The target was protein YohF from Gammaproteobacteria.

Target sequence: MTKVAIVTASDSGIGKTTALMLAERGFDIGVTWHSDEQGARDTCREVEAQGRRAEAIHLDLSTLPQGAQAIETLIARFGRLDVLVNNAGAMTKSALPGYAI

Starting antibody Fv, numbered sequentially along each chain: VH: QVQLVESGGGVVRPGRSLRLSCAASGFTFSDYIMNWVRQAPGKGLEWVAYILLDGDRKKYRDSVKGRFTISRDDSKNTLYLQMNSLRTEDTAVYYCARVPDNDRRRRESRYALDVWGLGTTVTVSS VL: DIVMTQSPLSLSVTPGEPASISCRSSQSLDGSVGDKYLDWYLQKPGHSPQLLIYLASNRASGVPDRFSGSGSGTEYTLKISRVEAEDVGVYYCMQTRNVRFTFGQGTKLEIK

A model of the two together, with the target as the first chain:
């Protein structure tokens, strides 16, 4: 089974770089964005260009844990989660299940 | 031939329990997300629960949360729904349904219910 | 939860004529990469539901090309270009944009 990683705030910057590196390692990638939907689309296209599956969802990290439904929806789209990379400066530790790099 | 067959339905009084089973054949059960969907007599479809591939990640509609438990036994190719504290409003035909395999590079059916069982009837009445 | 509202709730169609069913959502079903998380199902009388359309516009395997889906955002449409007797049943839309997943209330299609 293809492993799945979700990288928060991966529409740009370090998050995007992390998502692309995990795709190179054979992961399908979940992307989140808050204000830069186009950046998330670009990350997804770049993951898909490597032959991997990408899914993106809006996530306001300041609303966690209440906003965790977005992460759960993204996990359901893939059916599994193997790695969760918390790439957000404002995220609370209690809101996200799973793993970091 | 891909097939899902539900069993375990019946007539029970409120407050009682039932366990539904869904026997899968013709595909690698452990690769598929599974769902329960129900339909009250003369009513529309209502999503009940899903269970992801690891058997641990689950979600329920609010009206059954805390009363129903979805589970899977991949060694037996079987999906379960344990229904406790049954209420008259739980009266329905219960379908199991599968989501297409997500192991392909590009999913054409991201989260659709591509195969449905025949249904098993649960009647909760005093 | 996202509320799905279908219209009409019932329609009668003369065989050979077109039919159109609408589904409206309480929030956008658009995904970030262009996917639209809306599926259509048909439940023929006495049968289990069957998948017709996934991701708004893609026909499931074995579905005749007289069925087509379209839409985006909060508005989605299922069209049947020429209704046949075998198309009788109840049509449901379902959103998978957000857990917990929800169905529309159904649209009953009958033949005049």
């Amino acid at each position: 089974m293809t492993k799945v990683a979700i990288v928060t705030a991966s529409d740009s910057g370090i998050g995007k770089t992390t998502a692309l590196m995990l795709a190179e390692r054979g992961f399908d990638i979940g992307v989140t964005w808050h204000s830069d939907e186009q950046g998330a689309r670009d990350t997804c296209r770049e993951v898909e260009a490597q032959g991997r599956r990408a899914e993106a969802i809006h996530l306001d990290l300041s609303t966690l844990p209440q906003g965790a439904q977005a992460i759960e929806t993204l996990i359901a789209r893939f059916g599994r989660l193997d790695v969760l990379v918390n790439n957000a400066g404002a995220m609370t530790k209690s809101a996200l299940p799973g793993y970091a790099i | 031939q891909v097939q899902l067959v539900e069993s375990g339905g019946g007539v029970v009084r409120p407050g009682r329990s039932l366990r539904l089973s869904c026997a899968a054949s013709g595909f690698t059960f452990s690769d598929y997300i599974m769902n329960w969907v129900r339909q009250a007599p003369g009513k529309g479809l209502e999503w009940v629960a899903y269970i992801l591939l690891d058997g641990d990640r689950k979600k329920y509609r609010d009206s059954v949360k805390g009363r129903f438990t979805i589970s899977r036994d991949d060694s037996k190719n079987t999906l379960y729904l344990q229904m406790n504290s049954l209420r008259t409003e739980d009266t329905a035909v219960y379908y199991c349904a599968r989501v297409p395999d997500n192991d392909r590079r590009r999913r054409e059916s991201r989260y659709a219910l591509d195969v449905w069982g025949l249904g098993t009837t649960v009647t909760v009445s005093s | 939860d996202i509320v799905m509202t279908q219209s009409p709730l019932s329609l009668s169609v003369t065989p050979g004529e077109p039919a159109s069913i609408s589904c409206r959502s309480s929030q956008s079903l658009d995904g970030s990469v262009g996917d639209k998380y809306l599926d259509w199902y048909l439940q023929k009388p006495g049968h289990s539901p069957q998948l017709l359309i996934y991701l708004a516009s893609n026909r499931a395997s074995g579905v005749p090309d007289r069925f087509s889906g379209s839409g985006s955002g909060t508005e989605y449409t299922l069209k049947i270009s020429r209704v046949e007797a075998e198309d009788v049943g109840v049509y449901y839309c379902m959103q998978t944009r957000n857990v917990r997943f929800t169905f529309g209330q159904g649209t009953k299609l009958e033949i005049k």

All structures and binding effects described here were computed rather than measured, and would need testing in the laboratory.

## Variant 1: VH Ile33

The VH p.Ile33Glu variant was predicted to bind far more weakly than the starting design, which served as the baseline. In CDR-H1, isoleucine had rested against target Gly79, whereas glutamate gave no reliable binding pose. A carboxylate probably paid heavily for shedding water against a glycine.

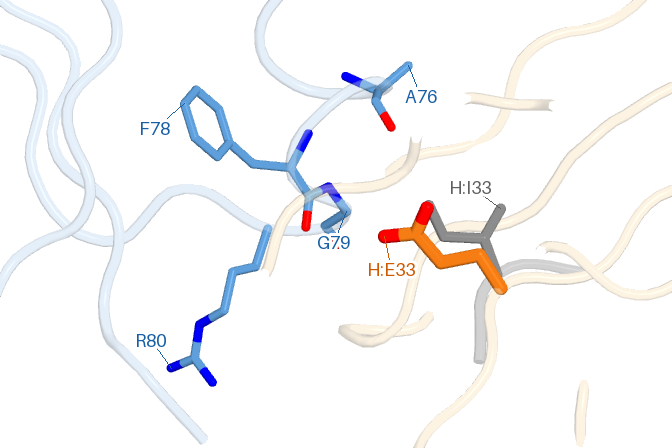
VH p.Ile33Glu is overlaid on the baseline pose near target Ala76, Phe78 and Gly79, with the old side chain gray, the new one orange and target residues blue. Dashes in these pictures mark polar contacts in a single prediction; a bond that most other predictions lack is treated as absent in the text.

## Variant 2: VH Ile33

For VH p.Ile33Arg, the prediction was much poorer binding. The packing on target Gly79 again gave way to an uncertain pose. Since both charges were penalized, the site appeared to prefer a compact, nonpolar side chain.

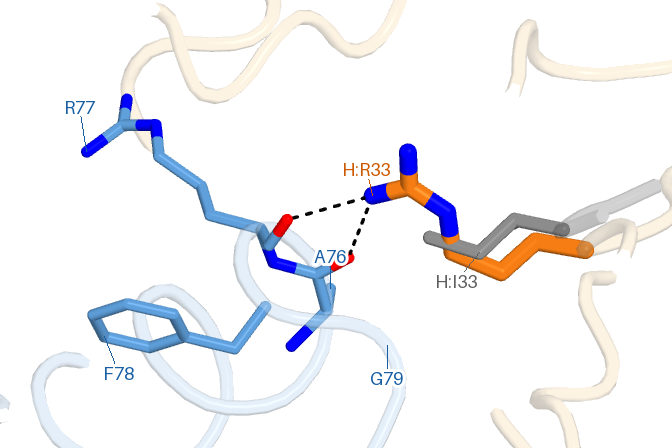
VH p.Ile33Arg is shown with target Ala76, Arg77, Phe78 and Gly79.

## Variant 3: VH Arg107

Once VH p.Arg107Pro was introduced, the modelled interaction weakened sharply. This CDR-H3 arginine had no consistent target contact, yet the proline variant could not be placed confidently. Contacts did not explain the loss, although proline restricts backbone rotation and may have distorted the loop.

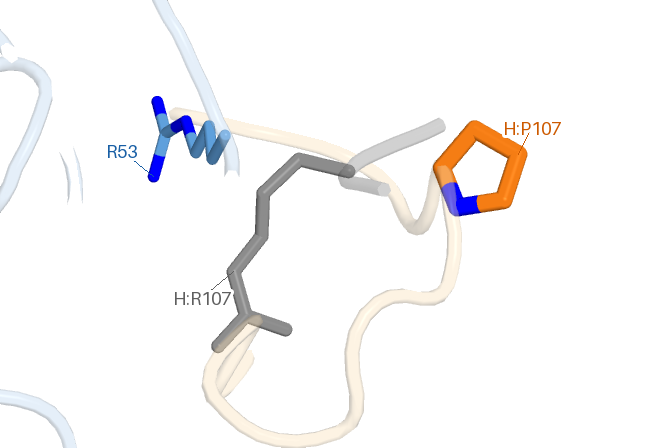
VH p.Arg107Pro is shown near target Arg53.

## Variant 4: VH Lys59

Where VH p.Lys59Tyr was made, predicted affinity fell steeply. The CDR-H2 lysine had lain against target Glu72 and formed a salt bridge with it. Tyrosine yielded no dependable complex, plausibly because a neutral ring could not replace that charge pairing.

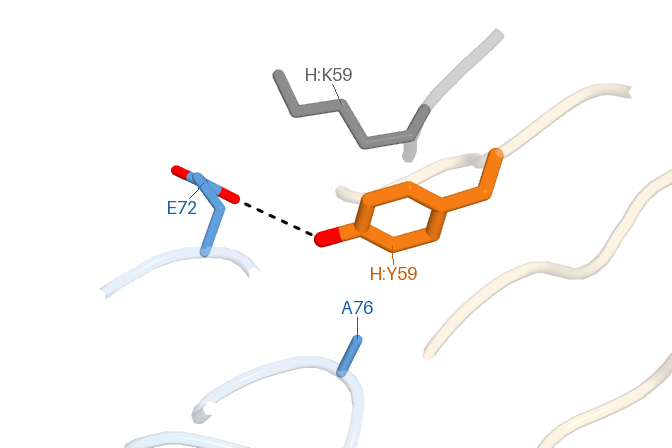
VH p.Lys59Tyr appears beside target Glu72 and Ala76.

## Variant 5: VH Tyr111

The VH p.Tyr111Leu variant was expected to show much weaker binding than the baseline. The CDR-H3 tyrosine had covered Ala76 on a target helix, and with leucine the pose became uncertain. Hydrophobicity alone seemed insufficient, suggesting that the ring's reach or flat face mattered.

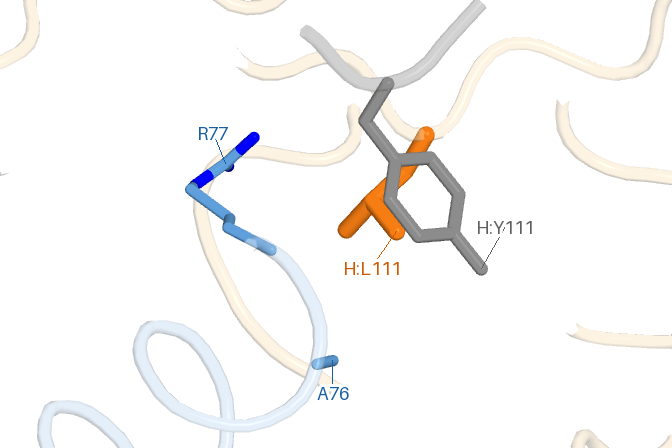
VH p.Tyr111Leu is shown with target Ala76 and Arg77.

## Variant 6: VH Leu52

For VH p.Leu52Gln, the computed result was poorer binding. Leucine in CDR-H2 had nestled against target Ile75, Ala76 and Gly79, while glutamine left the binding mode unresolved. Its polar amide was probably a poor match for this nonpolar patch.

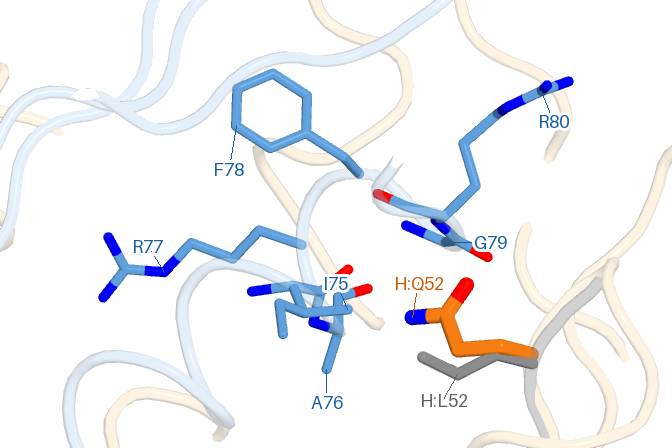
VH p.Leu52Gln is overlaid on the baseline pose beside target Ile75 through Arg80.

## Variant 7: VH Leu52

Once VH p.Leu52Ser was introduced, the predicted interaction weakened greatly. No reliable arrangement replaced leucine's packing on target Ile75, Ala76 and Gly79. Serine is polar like glutamine but much shorter, so lost bulk may explain its larger penalty.

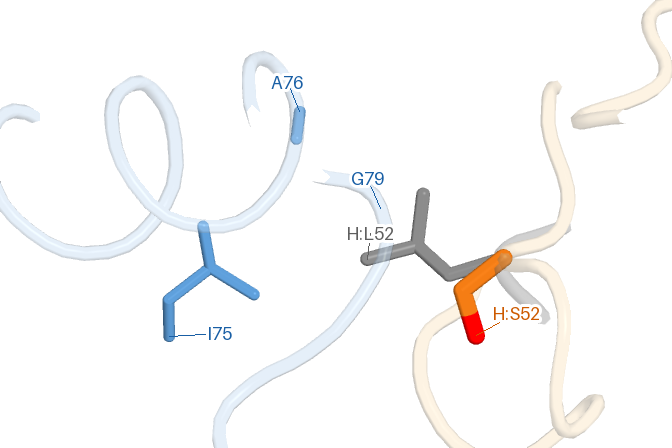
VH p.Leu52Ser is overlaid on the baseline pose near target Ile75, Ala76 and Gly79.

## Variant 8: VL Ser32

Where VL p.Ser32Thr was made, predicted affinity climbed, and the mutation joined the baseline. In CDR-L1, threonine preserved serine's hydrogen bond to target Trp33, its backbone hydrogen bond to target Arg41 and its packing against target Ala56. It also packed against the tryptophan, suggesting that the extra methyl group added useful surface without sacrificing the hydroxyl's role.

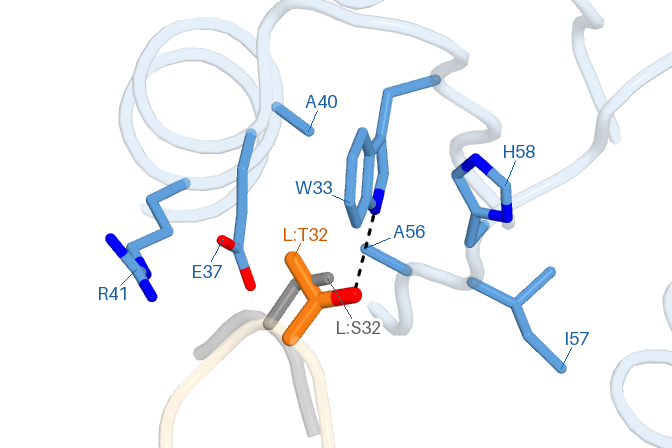
VL p.Ser32Thr is shown with target Trp33, Arg41 and Ala56.

## Variant 9: VL Val99

The VL p.Val99Asn variant was predicted to bind more strongly than the baseline and was carried forward. The CDR-L3 valine had touched target Thr73 and made backbone hydrogen bonds to target Gln69 and Thr73. Asparagine retained only the packing in this model, so the contacts did not explain the gain.

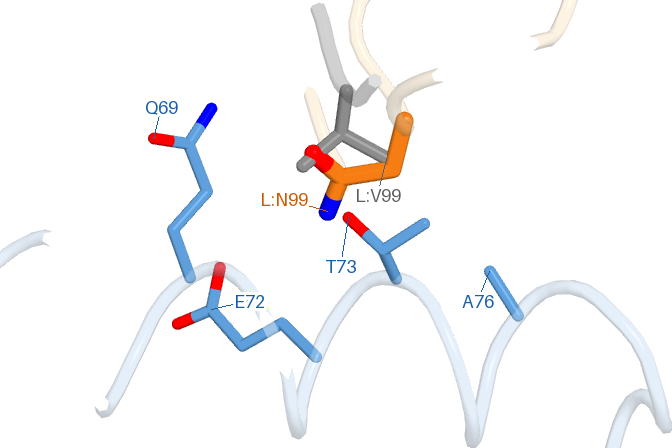
VL p.Val99Asn appears beside target Gln69, Glu72 and Thr73.

## Variant 10: VL Asn99

For VL p.Asn99Ile, the prediction was far poorer binding than the new baseline. Isoleucine exchanged packing on target Thr73 for packing on target Glu72 and a backbone hydrogen bond to target Gln69. VL Val33 also lost contact with target Arg41. Since valine and isoleucine both trailed asparagine, this site may disfavor nonpolar, beta-branched residues.

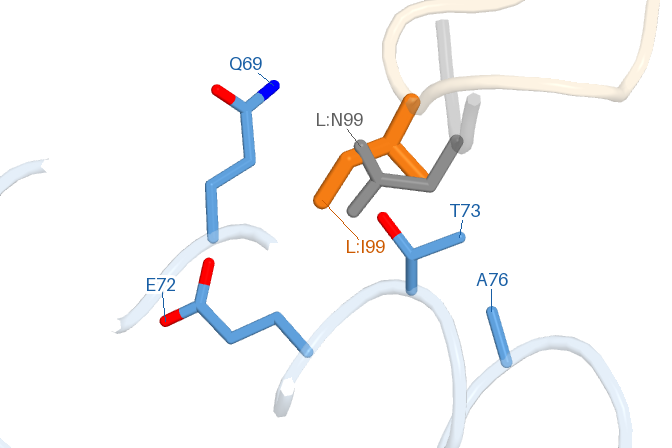
VL p.Asn99Ile is shown with target Gln69, Glu72 and Thr73.

## Variant 11: VH Leu53

Once VH p.Leu53Ser was introduced, the modelled interaction weakened severely. This CDR-H2 leucine had packed against target Gly79 and Arg80, with a hydrogen bond joining its backbone to the glycine's. Serine gave no trustworthy pose. Although it could in principle make the same bond, leucine's packing may have held the backbones together.

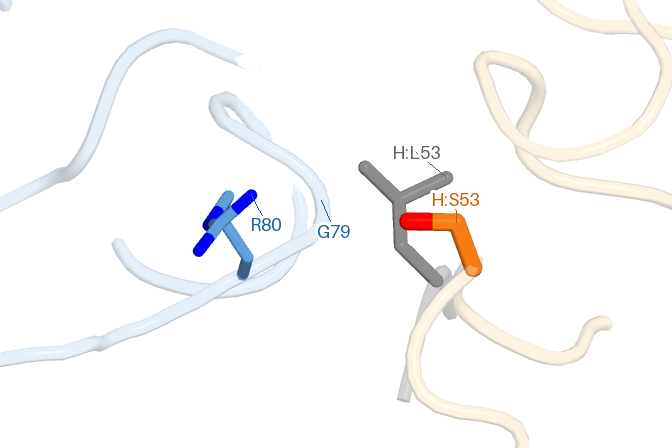
VH p.Leu53Ser is overlaid on the baseline pose near target Gly79 and Arg80.

## Variant 12: VH Arg57

Where VH p.Arg57Phe was made, computed affinity dropped sharply. The CDR-H2 arginine had leaned on target Tyr99, but the phenylalanine variant could not be positioned reliably. A rigid ring perhaps lacked the reach or positive charge that suited this neighborhood.

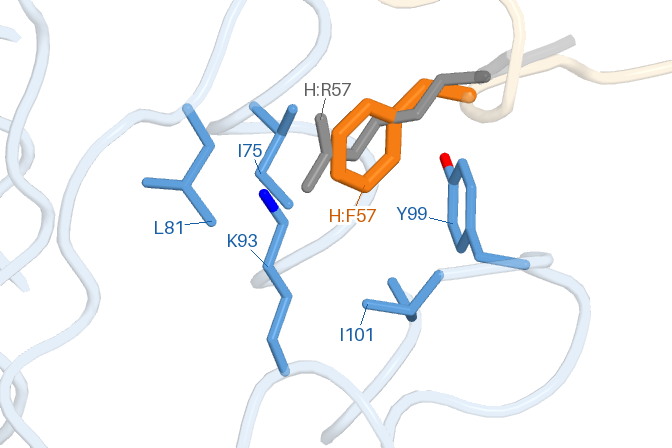
VH p.Arg57Phe is shown among target Ile75, Leu81, Lys93 and Tyr99.

## Variant 13: VH Tyr50

The VH p.Tyr50Gln variant was expected to bind far more weakly than the baseline. Tyrosine in CDR-H2 had pressed against target Ala76, and glutamine left the pose in doubt. A flexible amide probably covered the alanine's methyl group less effectively than a ring.

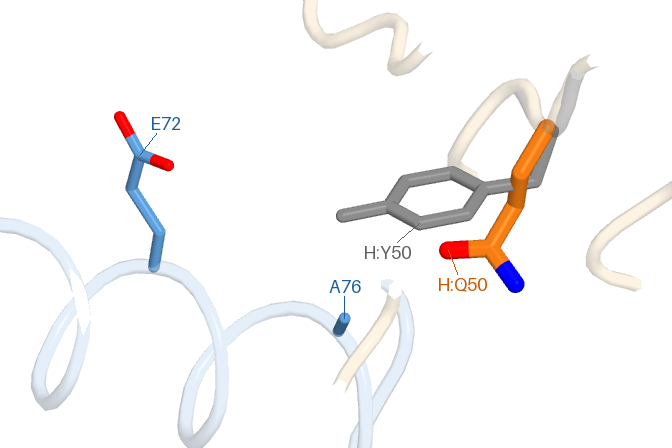
VH p.Tyr50Gln is overlaid on the baseline pose beside target Glu72 and Ala76.

## Variant 14: VH Glu108

For VH p.Glu108Arg, the computed result was better binding, and the mutation entered the baseline. Neither residue at this CDR-H3 position touched the target consistently, so direct contacts offered no explanation. The charge reversal may have altered loop conformation or longer-range electrostatics.

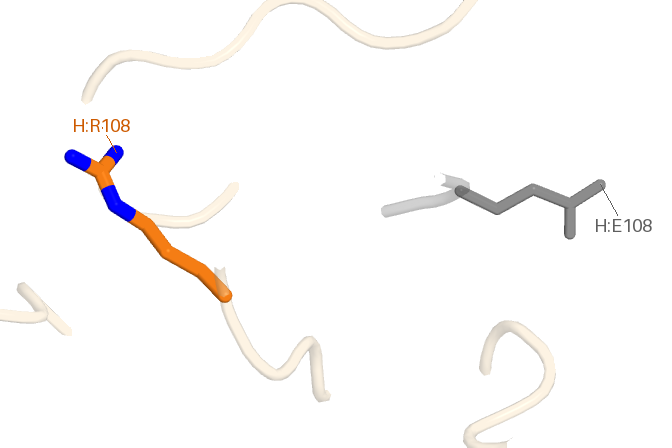
VH p.Glu108Arg is shown with the previous binder overlaid on the new pose and no target residue near enough to draw.

## Variant 15: VL Tyr37

Once VL p.Tyr37Asp was introduced, the predicted interaction became much weaker. The CDR-L1 tyrosine had hydrogen-bonded to target Glu55 and Arg77 while lying against the arginine. Aspartate produced no convincing complex. It was probably too short to bridge the pair and may have been repelled by the glutamate.

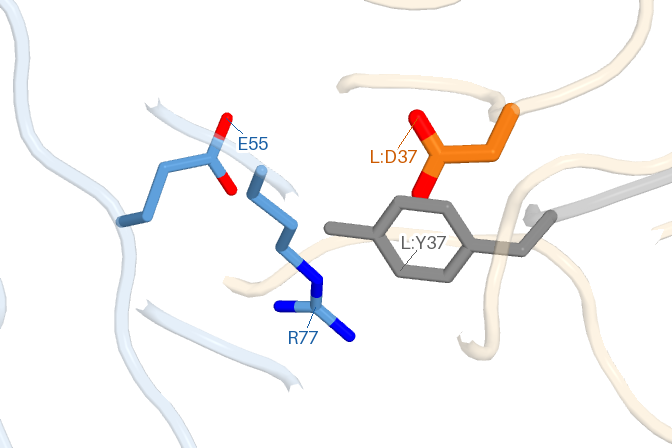
VL p.Tyr37Asp appears with target Glu55 and Arg77.

## Variant 16: VH Ser109

Where VH p.Ser109Asp was made, predicted affinity declined. In CDR-H3, serine had touched target Glu55 and hydrogen-bonded to target Arg53 and the backbone of target Arg77. Aspartate kept none of these contacts, possibly through repulsion by the glutamate. A new salt bridge between VH Arg107 and target Glu48 did not make up the difference.

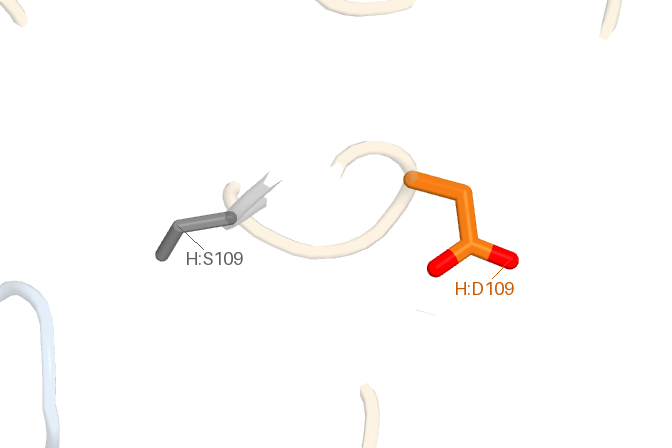
VH p.Ser109Asp is shown with the previous binder overlaid on the new pose and no target residue within drawing range.

## Variant 17: VH Leu53

The VH p.Leu53His variant was predicted to show much weaker binding than the baseline. Leucine's packing and backbone hydrogen bond with target Gly79 gave way to an uncertain pose. Together with the serine substitution, this suggested a need for aliphatic shape rather than bulk alone.

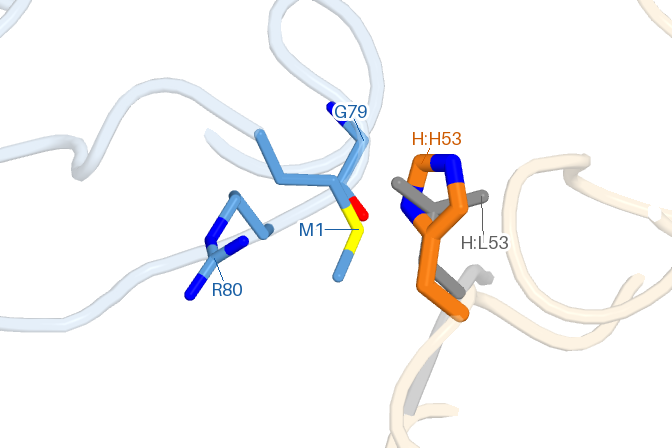
VH p.Leu53His is shown near target Met1, Gly79 and Arg80.

## Variant 18: VH Ser109

For VH p.Ser109Tyr, the prediction was far poorer binding. Tyrosine rested on target Arg53 but lost serine's hydrogen bonds and its contact with target Glu55. Elsewhere, VH Tyr111 gained packing against target Arg77, while VL Val33 parted from target Arg41. The ring probably carried its hydroxyl too far out, and the site appeared to prefer a small, neutral residue.

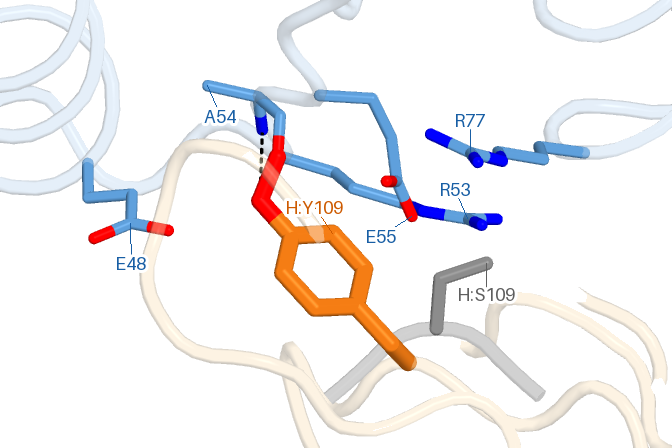
VH p.Ser109Tyr appears with target Arg53, Glu55 and Arg77.

## The resulting design

The best design combined VL p.Ser32Thr, VL p.Val99Asn and VH p.Glu108Arg, and was predicted to bind far better than the starting antibody. In its confidently modelled interface, VL Asn99 hydrogen-bonded to target Thr73 through both side chain and backbone, a possible reason for the preference for asparagine.

Final sequence: VH: QVQLVESGGGVVRPGRSLRLSCAASGFTFSDYIMNWVRQAPGKGLEWVAYILLDGDRKKYRDSVKGRFTISRDDSKNTLYLQMNSLRTEDTAVYYCARVPDNDRRRRRSRYALDVWGLGTTVTVSS VL: DIVMTQSPLSLSVTPGEPASISCRSSQSLDGTVGDKYLDWYLQKPGHSPQLLIYLASNRASGVPDRFSGSGSGTEYTLKISRVEAEDVGVYYCMQTRNNRFTFGQGTKLEIK

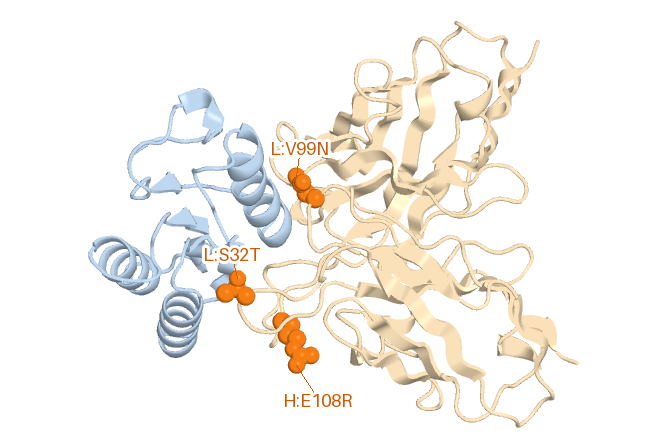
The whole complex is shown with the target pale blue, the binder pale orange and side chains differing from the start as orange spheres.

## What the target favored

The predictions favored nonpolar cover over target Ile75, Ala76 and Gly79, supplied by aliphatic VH Ile33, Leu52 and Leu53 and aromatic VH Tyr50 and Tyr111. Around this patch, they favored positively charged VH Lys59 opposite target Glu72, VH Arg57 near target Tyr99, and the long reach of VL Tyr37 to target Glu55 and Arg77. Small, neutral hydrogen-bonding residues suited the other sites: VL Thr32 at target Trp33, VL Asn99 at target Thr73 and VH Ser109 at target Arg53. Arginine was preferred to glutamate at VH 108 despite lacking a steady partner.

The predictions argued against charged or polar replacements on the central patch, removal of the contacting tyrosine rings, and aromatic residues at VH 57 or 59. They also disfavored aspartate near target Glu55, bulk at VH 109, nonpolar beta-branched residues at VL 99 and proline at VH 107.